Interviewer: What surface does this minibinder cover on its target, a SnoaL-like domain-containing protein?

The target sequence is: MELKDIANTLVDACRTQGETELLANHYHPDAVSVEAADYSGMGRETTGVEGIRGKHAWWNDTFEVHGGDVQGPFLHGNDRFAVIFKIECTEKATGERMDMTEVAIYTVADGKIVREEFFGTG

The starting binder is: SRRLRRVRRLIRHAKDFYKFMMEFIRKAGEEKSEELKRAGDPEKLERHERKVRRMQRRVREVFERAMRRLRKEERELEREQ

The predicted pose of the binder on its target:
């Protein structure tokens, strides 16, 4: 799968709530995720696609997502692309509102995403 | 203080995230194990179950390290109060 195709697939999945199939079909099993900040208290890094899936599930259980925006993809070379995410959410336990803008950098190898790293203000 | 409240929030999140992740891995692992048992492939089943145990061990190690760091930071901030 070419870089452009993977990048477009990711952006489409993010816009259509297709993250489960995205992780299953387009992530390397040992992919690494690095968050912009330590949101979970257990550090910024998660290794493995199953860990990433669990982190997404934890996020959805902990926060109420109200909306957001996805801009991209922005291709770089033959193995990377960027996406800009805006996320509007509230922590369920406290009612605290969070509005975030993050840039994600994805690295692709052998037609699979092997790394995602997020950058932004926490 | 604001810093102390943030550390205490992270401690709460770490405990909740750990429990959530361990249960998530356990449920997903069991579902796949039952599928592989029905397929009758004991070598794939054994490899799968080793992978699940390795993932759980990694999550536990990360949690223990994180709690040790956060509790130390909490104690330091409490002394400053």
């Amino acid at each position: 799968m070419e870089l452009k195709d993977i990048a477009n697939t990711l952006v489409d999945a993010c816009r259509t709530q297709g993250e489960t199939e995205l992780l299953a079909n387009h992530y390397h099993p040992d992919a690494v995720s690095v968050e912009a900040a330590d949101y979970s208290g257990m550090g910024r890094e998660t290794t493995g696609v199953e860990g990433i899936r669990g982190k997404h599930a934890w996020w959805n259980d902990t926060f109420e997502v109200h909306g957001g925006d996805v801009q991209g993809p922005f291709l770089h070379g033959n193995d990377r692309f960027a996406v800009i995410f805006k996320i509007e959410c509230t922590e369920k336990a406290t009612g605290e509102r969070m509005d975030m803008t993050e840039v994600a950098i994805y690295t692709v190898a052998d037609g699979k995403i092997v790394r995602e790293e997020f950058f932004g203000t926490g | 203080s604001r810093r102390l409240r943030r550390v205490r929030r992270l401690i709460r999140h770490a405990k909740d995230f750990y429990k959530f992740m361990m249960e998530f891995i356990r449920k997903a692992g069991e579902e796949k194990s039952e599928e592989l048992k029905r397929a009758g492939d004991p070598e794939k089943l054994e490899r799968h179950e080793r992978k699940v145990r390795r993932m759980q061990r990694r999550v536990r190690e990360v949690f223990e390290r994180a709690m040790r760091r956060l509790r130390k930071e909490e104690r330091e901030l409490e002394r400053e109060q």

Designer: It covers a target helix running through G54, W58 and D61, a loop from D38 to M42, and nearby strand residues such as E91. The structures and binding effects are all model predictions, so experiments could show something different.

Interviewer: Round one is H13S, in the binder's first helix. What does the histidine touch?

Designer: It hydrogen-bonds to the target's E91 and Y39 backbone and rests against S40 and W58. The serine variant is a poorer predicted binder, with no reliable placement. Serine is probably too short to bridge those partners.

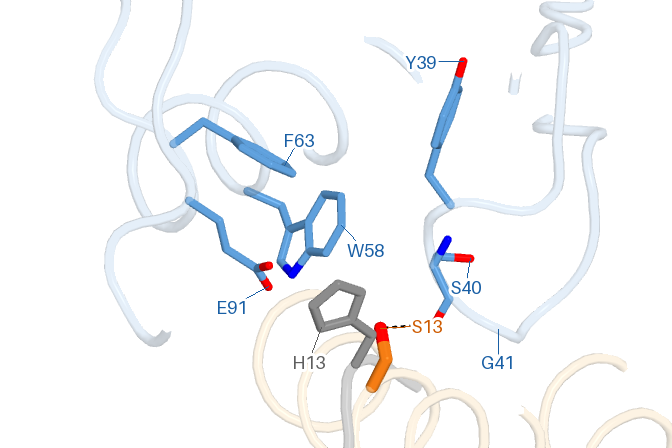
H13S is shown with the old side chain gray, the new one orange, and target residues including Y39, W58 and E91 blue. Dashes in these pictures mark polar contacts in a single prediction; only those that persist from model to model count as bonds in the text.

Interviewer: Back on the starting design, what about R12Q/F17G/F20Y/F24V?

Designer: Binder R12 pairs with target E91, while the three phenylalanines cover the target helix from R53 to D61. The set is disfavored by the calculation, and its position is uncertain. Losing two rings may be responsible, though no mutation is isolated.

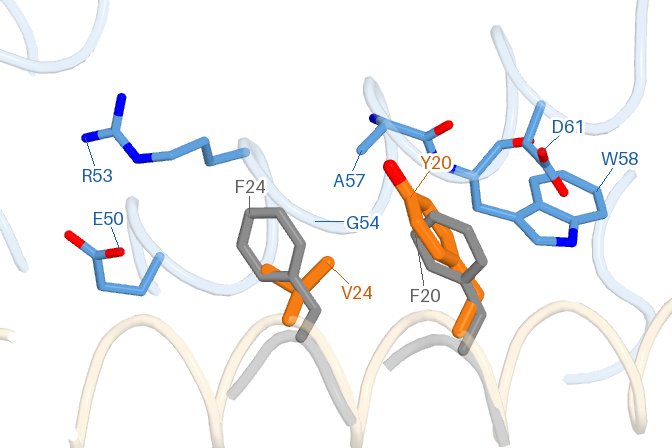
F20Y/F24V is laid onto the earlier design's pose beside target R53, A57, W58 and D61.

Interviewer: And F63I/L70H, in the second helix?

Designer: Binder F63 and L70 lean on target M42 and G41, respectively. The pair is predicted to be damaging. No dependable arrangement emerges, perhaps because the target loop loses nonpolar cover.

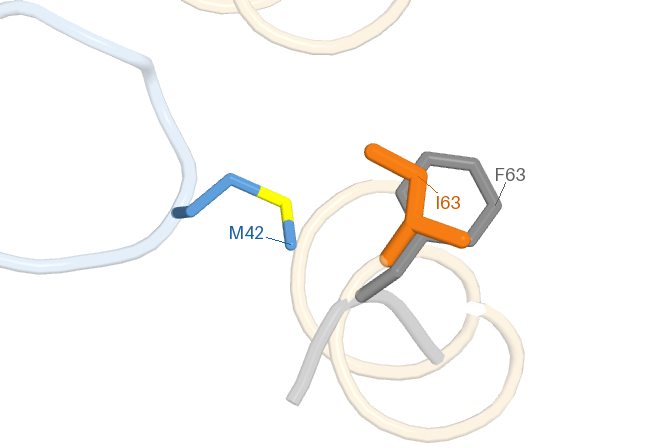
F63I appears beside target M42.

Interviewer: What does D16L do?

Designer: Binder D16, in the first helix, only grazes target W58. The variant is a far better predicted binder and becomes the best design so far. Leucine merely brushes target W58, D61 and T62, and neighboring contacts shift, with binder Y18 reaching target M42. Direct packing hardly explains so large a gain, but removing a negative charge near target D61 might.

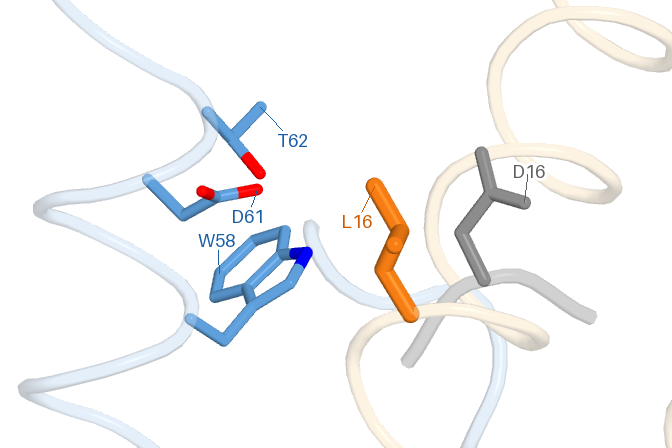
D16L is shown with target W58, D61 and T62.

Interviewer: With L16 kept, how does M21V/V62K fare?

Designer: Binder M21 touches target T46 and G51, and V62, on the second helix, touches target M42. The pair is favored by the calculation and carried forward. Valine settles against target G54, while lysine keeps the M42 contact and hydrogen-bonds to the target's E45 backbone. Either a compact fit over glycine or the added bond could account for it.

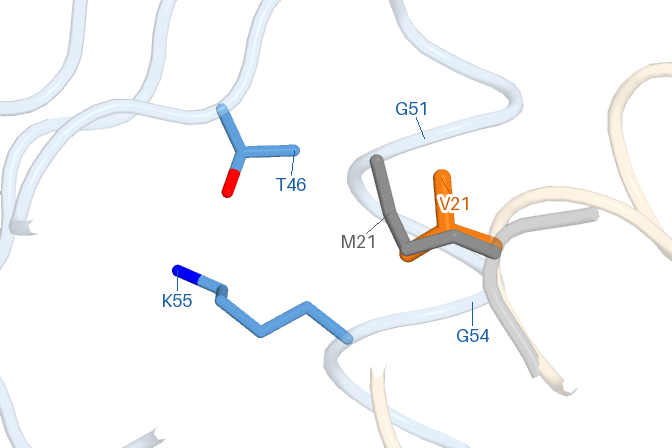
M21V is drawn among target T46, G51, G54 and K55.

Interviewer: What happens with R9H/V21Q/F24R/K51N?

Designer: Binder R9 and K51 form salt bridges with target E96 and D30, while V21 and F24 lie around target G54. This is a poorer predicted binder. Both bridges disappear, as does that of binder R12 with target E91. The new arginine pairs with target E50 but sits near positive R53. Fresh hydrogen bonds to target E91 and G51 apparently cannot compensate.

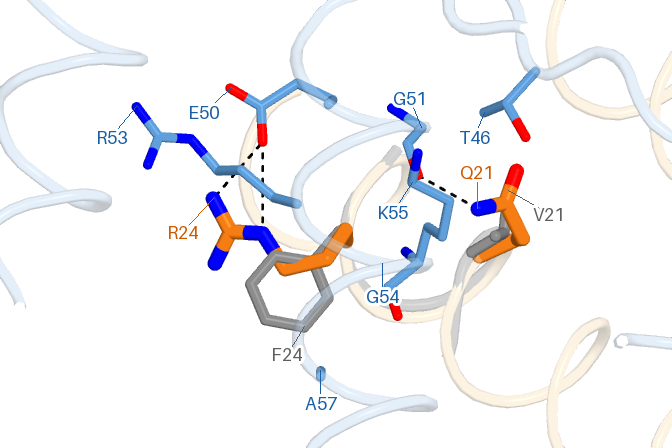
V21Q/F24R is shown near target E50, G51, R53 and G54.

Interviewer: How about R12E/F17Y?

Designer: Binder R12 pairs with target E91, and F17 nestles among target S40, M42, K55 and W58. The mutations are predicted to be tolerated, without a gain, and are not kept. The salt bridge goes, while tyrosine preserves the ring's contacts and hydrogen-bonds to target T46. The effects may cancel, or both may be small.

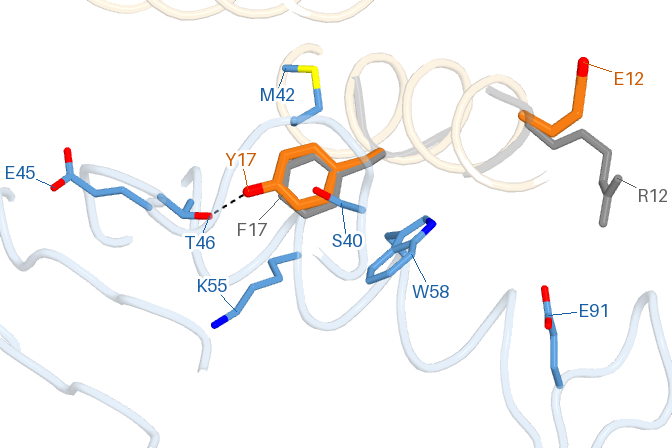
R12E/F17Y appears with target M42, T46, W58 and E91.

Interviewer: And Q56E?

Designer: Binder Q56, in the second helix, has no lasting contact with the target. The mutation is predicted to be neutral and is left behind. Glutamate finds no partner either, which probably explains it.

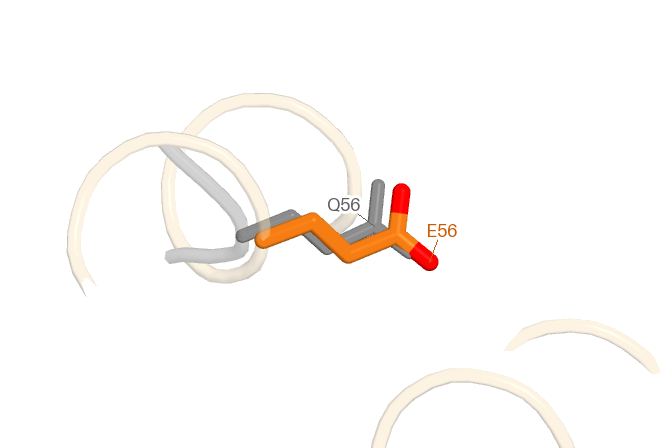
Q56E is shown with no target residue near enough to draw.

Interviewer: What comes of R9M/L10R/R58L/A66S?

Designer: Binder R9 meets target E91 and E96, L10 and A66 rest on target G41 and M42, and R58 skims target T47. The set is strongly disfavored by the calculation. The E96 salt bridge and the leucine's packing vanish, although serine bonds to the target's G41 backbone. Placing polar groups where nonpolar ones covered the loop may be costly.

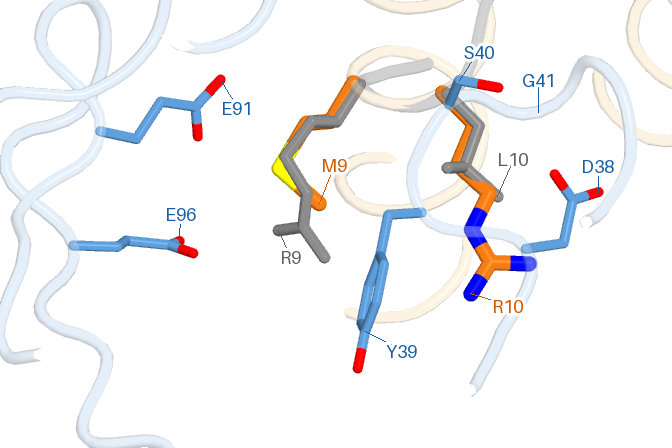
R9M/L10R is drawn with target D38, S40, G41, E91 and E96.

Interviewer: Where does F17V/Y18N/F24A/F63L lead?

Designer: Binder F17 and F63 press on target M42, Y18 brushes it, and F24 covers target R53, G54 and A57. The result is a far poorer predicted binder with no convincing placement. Removing four aromatic rings probably strips too much packing from both loop and helix.

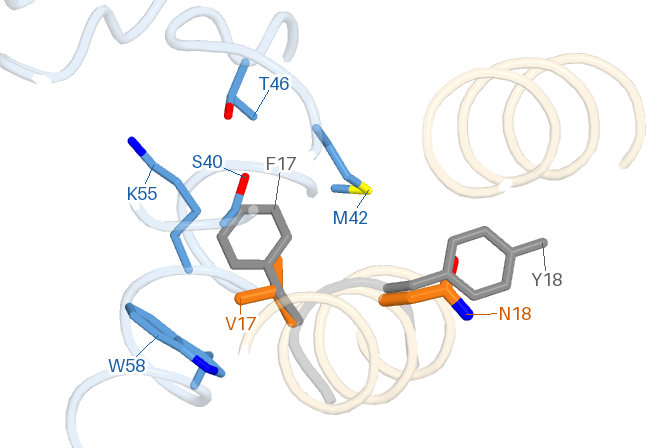
F17V/Y18N appears beside target S40, M42, K55 and W58.

Interviewer: What about H13R/F20H/V21Q/F24A?

Designer: Binder H13 links target Y39 and E91, and the other three line the target helix. The combination is predicted to be tolerated, leaving the best design so far unchanged. Arginine retains the Y39 backbone bond and forms a salt bridge with E91. Histidine bonds to target D61 and glutamine to the target's G51 backbone. Together these may offset the packing lost with alanine.

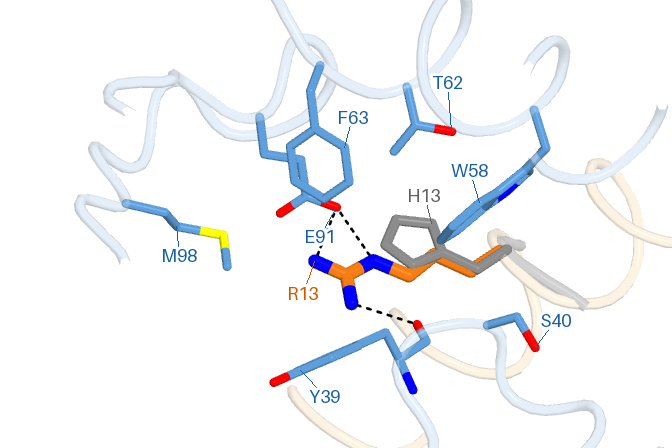
H13R is shown with target Y39, S40, W58 and E91.

Interviewer: And L16N/F17A/F20S/R58S?

Designer: Binder L16, F17 and F20 surround target W58, while the binder's R58 lightly touches target T47. This round is predicted to be damaging. Asparagine only grazes the tryptophan, alanine loses target S40, M42 and K55, and binder S20 loses target A57 and D61 despite bonding to the G54 backbone. Thinner packing around the tryptophan is a plausible cause.

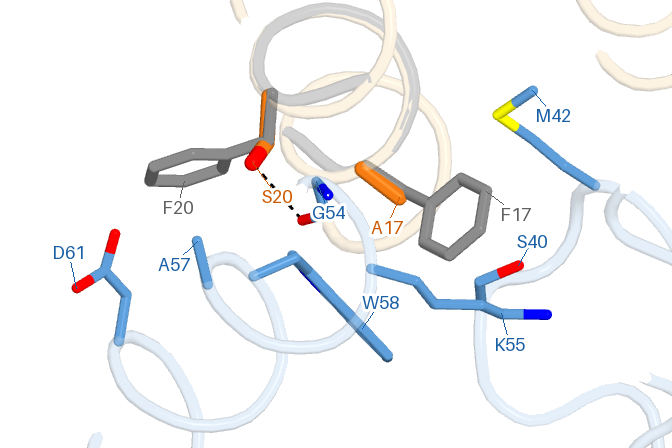
F17A/F20S is drawn against target M42, G54, W58 and D61.

Interviewer: How does R9G/I25V compare?

Designer: Binder R9 contacts target E91 and E96, and I25 just reaches target E50 and G51. The calculation finds little difference, and neither mutation is retained. Glycine gives up the arginine's contacts, while valine rests on E50. The E96 salt bridge therefore seems dispensable, at least in this pairing.

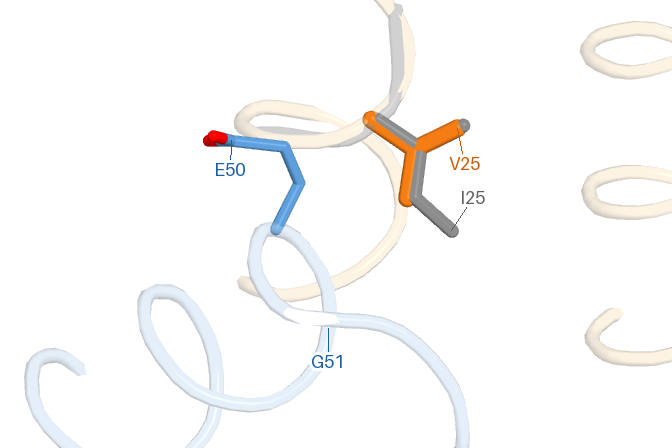
I25V appears beside target E50 and G51.

Interviewer: What follows from F20Y/F24D/I25V/V59S?

Designer: Binder F20 and F24 share target G54 and A57, while I25 and V59 skim target E50 and M42. The variant is a poorer predicted binder. Tyrosine bonds to target D61, and aspartate pairs with target R53 but leaves G54 and A57. An exposed salt bridge may be a weak substitute for the ring's coverage.

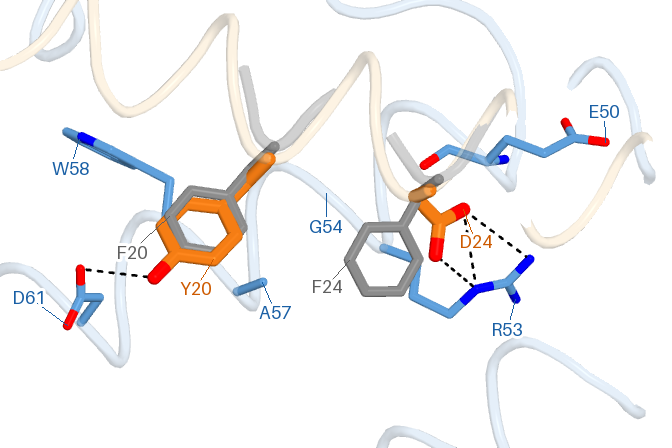
F20Y/F24D is shown with target R53, G54, A57 and D61.

Interviewer: And H13T/F17Y?

Designer: Both original residues touch target S40 and W58, and the histidine also bonds to target Y39 and E91. The calculation disfavors the pair. Threonine loses both bonds, and binder R9, L10 and R12 lose contacts too. Tyrosine again bonds to target T46, and since it is tolerated alongside R12E, threonine is the likelier cause.

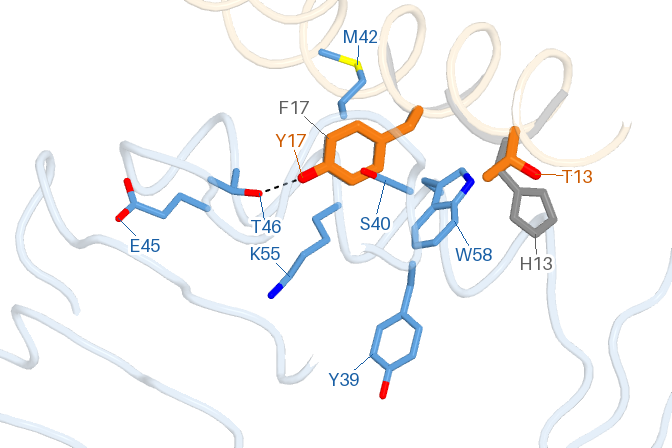
H13T/F17Y is drawn near target Y39, S40, T46 and W58.

Interviewer: What does F24L do alone?

Designer: Binder F24 spans target R53, G54 and A57. Leucine is predicted to be damaging. It no longer reaches A57, suggesting that a flat ring covers this shallow patch better. The tolerated set containing F24A suggests that other mutations can make up for the ring.

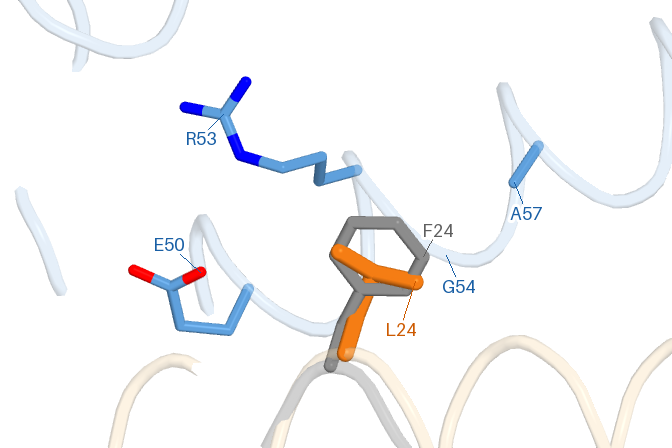
F24L appears with target E50, R53, G54 and A57.

Interviewer: How about F20H/A28G/E43K/V59N?

Designer: Binder F20 lies on target G54, A57, W58 and D61, and A28 on target E50. Binder V59 grazes target M42, and E43 has no stable target partner. The set is predicted to be advantageous and is kept. Histidine preserves the ring's contacts and hydrogen-bonds to target D61, which binder L16 now also presses against. The other three gain no contacts. That bond may help, but it also appears in tolerated and disfavored sets, so histidine cannot take sole credit.

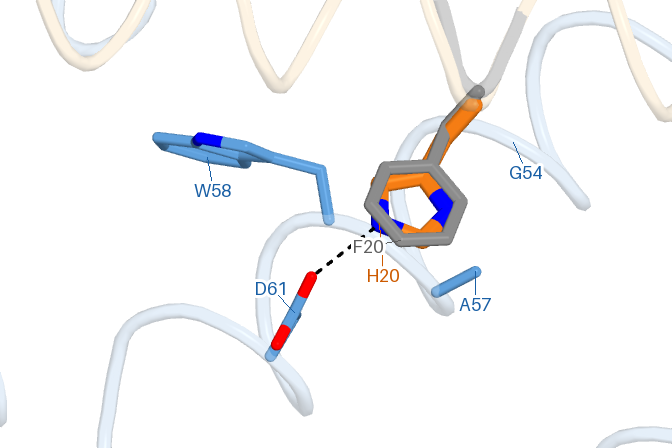
F20H is shown against target G54, A57, W58 and D61.

Interviewer: Which design is best overall?

Designer: The one carrying D16L/F20H/M21V/A28G/E43K/V59N/V62K, a far better predicted binder than the start, with a confidently modelled interface.

Its sequence is: SRRLRRVRRLIRHAKLFYKHVMEFIRKGGEEKSEELKRAGDPKKLERHERKVRRMQRRNREKFERAMRRLRKEERELEREQ

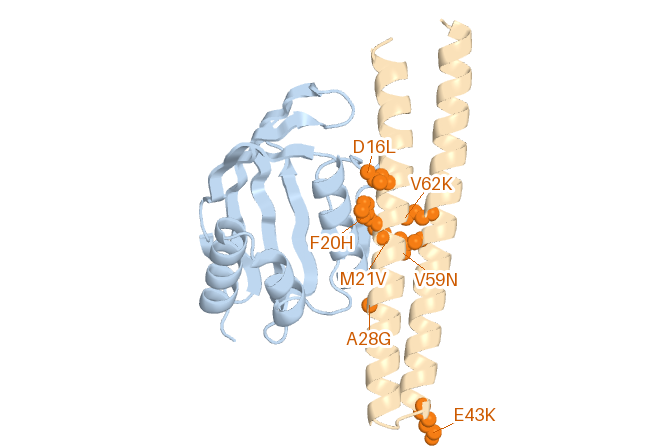
The whole final complex shows the target in pale blue and the binder in pale orange, with side chains that differ from the start as orange spheres.

Interviewer: So what does this target want from a binder?

Designer: The predictions favor a first helix with a polar side chain at 13 long enough to link target Y39 and E91: histidine, or possibly arginine. Along the target helix, they favor leucine over aspartate at binder position 16, the clearest single gain, and rings at 17, 20 and 24. Histidine at 20 and compact valine at 21 fit, though each is favored only alongside other mutations. Over target G41 and M42, the preferred design keeps binder L10 and F63, with K62 reaching the target backbone.

The predictions argue against short side chains at binder positions 13 and 17, an acid at 16, and stripping nonpolar cover from the target loop. Added hydrogen bonds and salt bridges only sometimes appear to repay lost packing.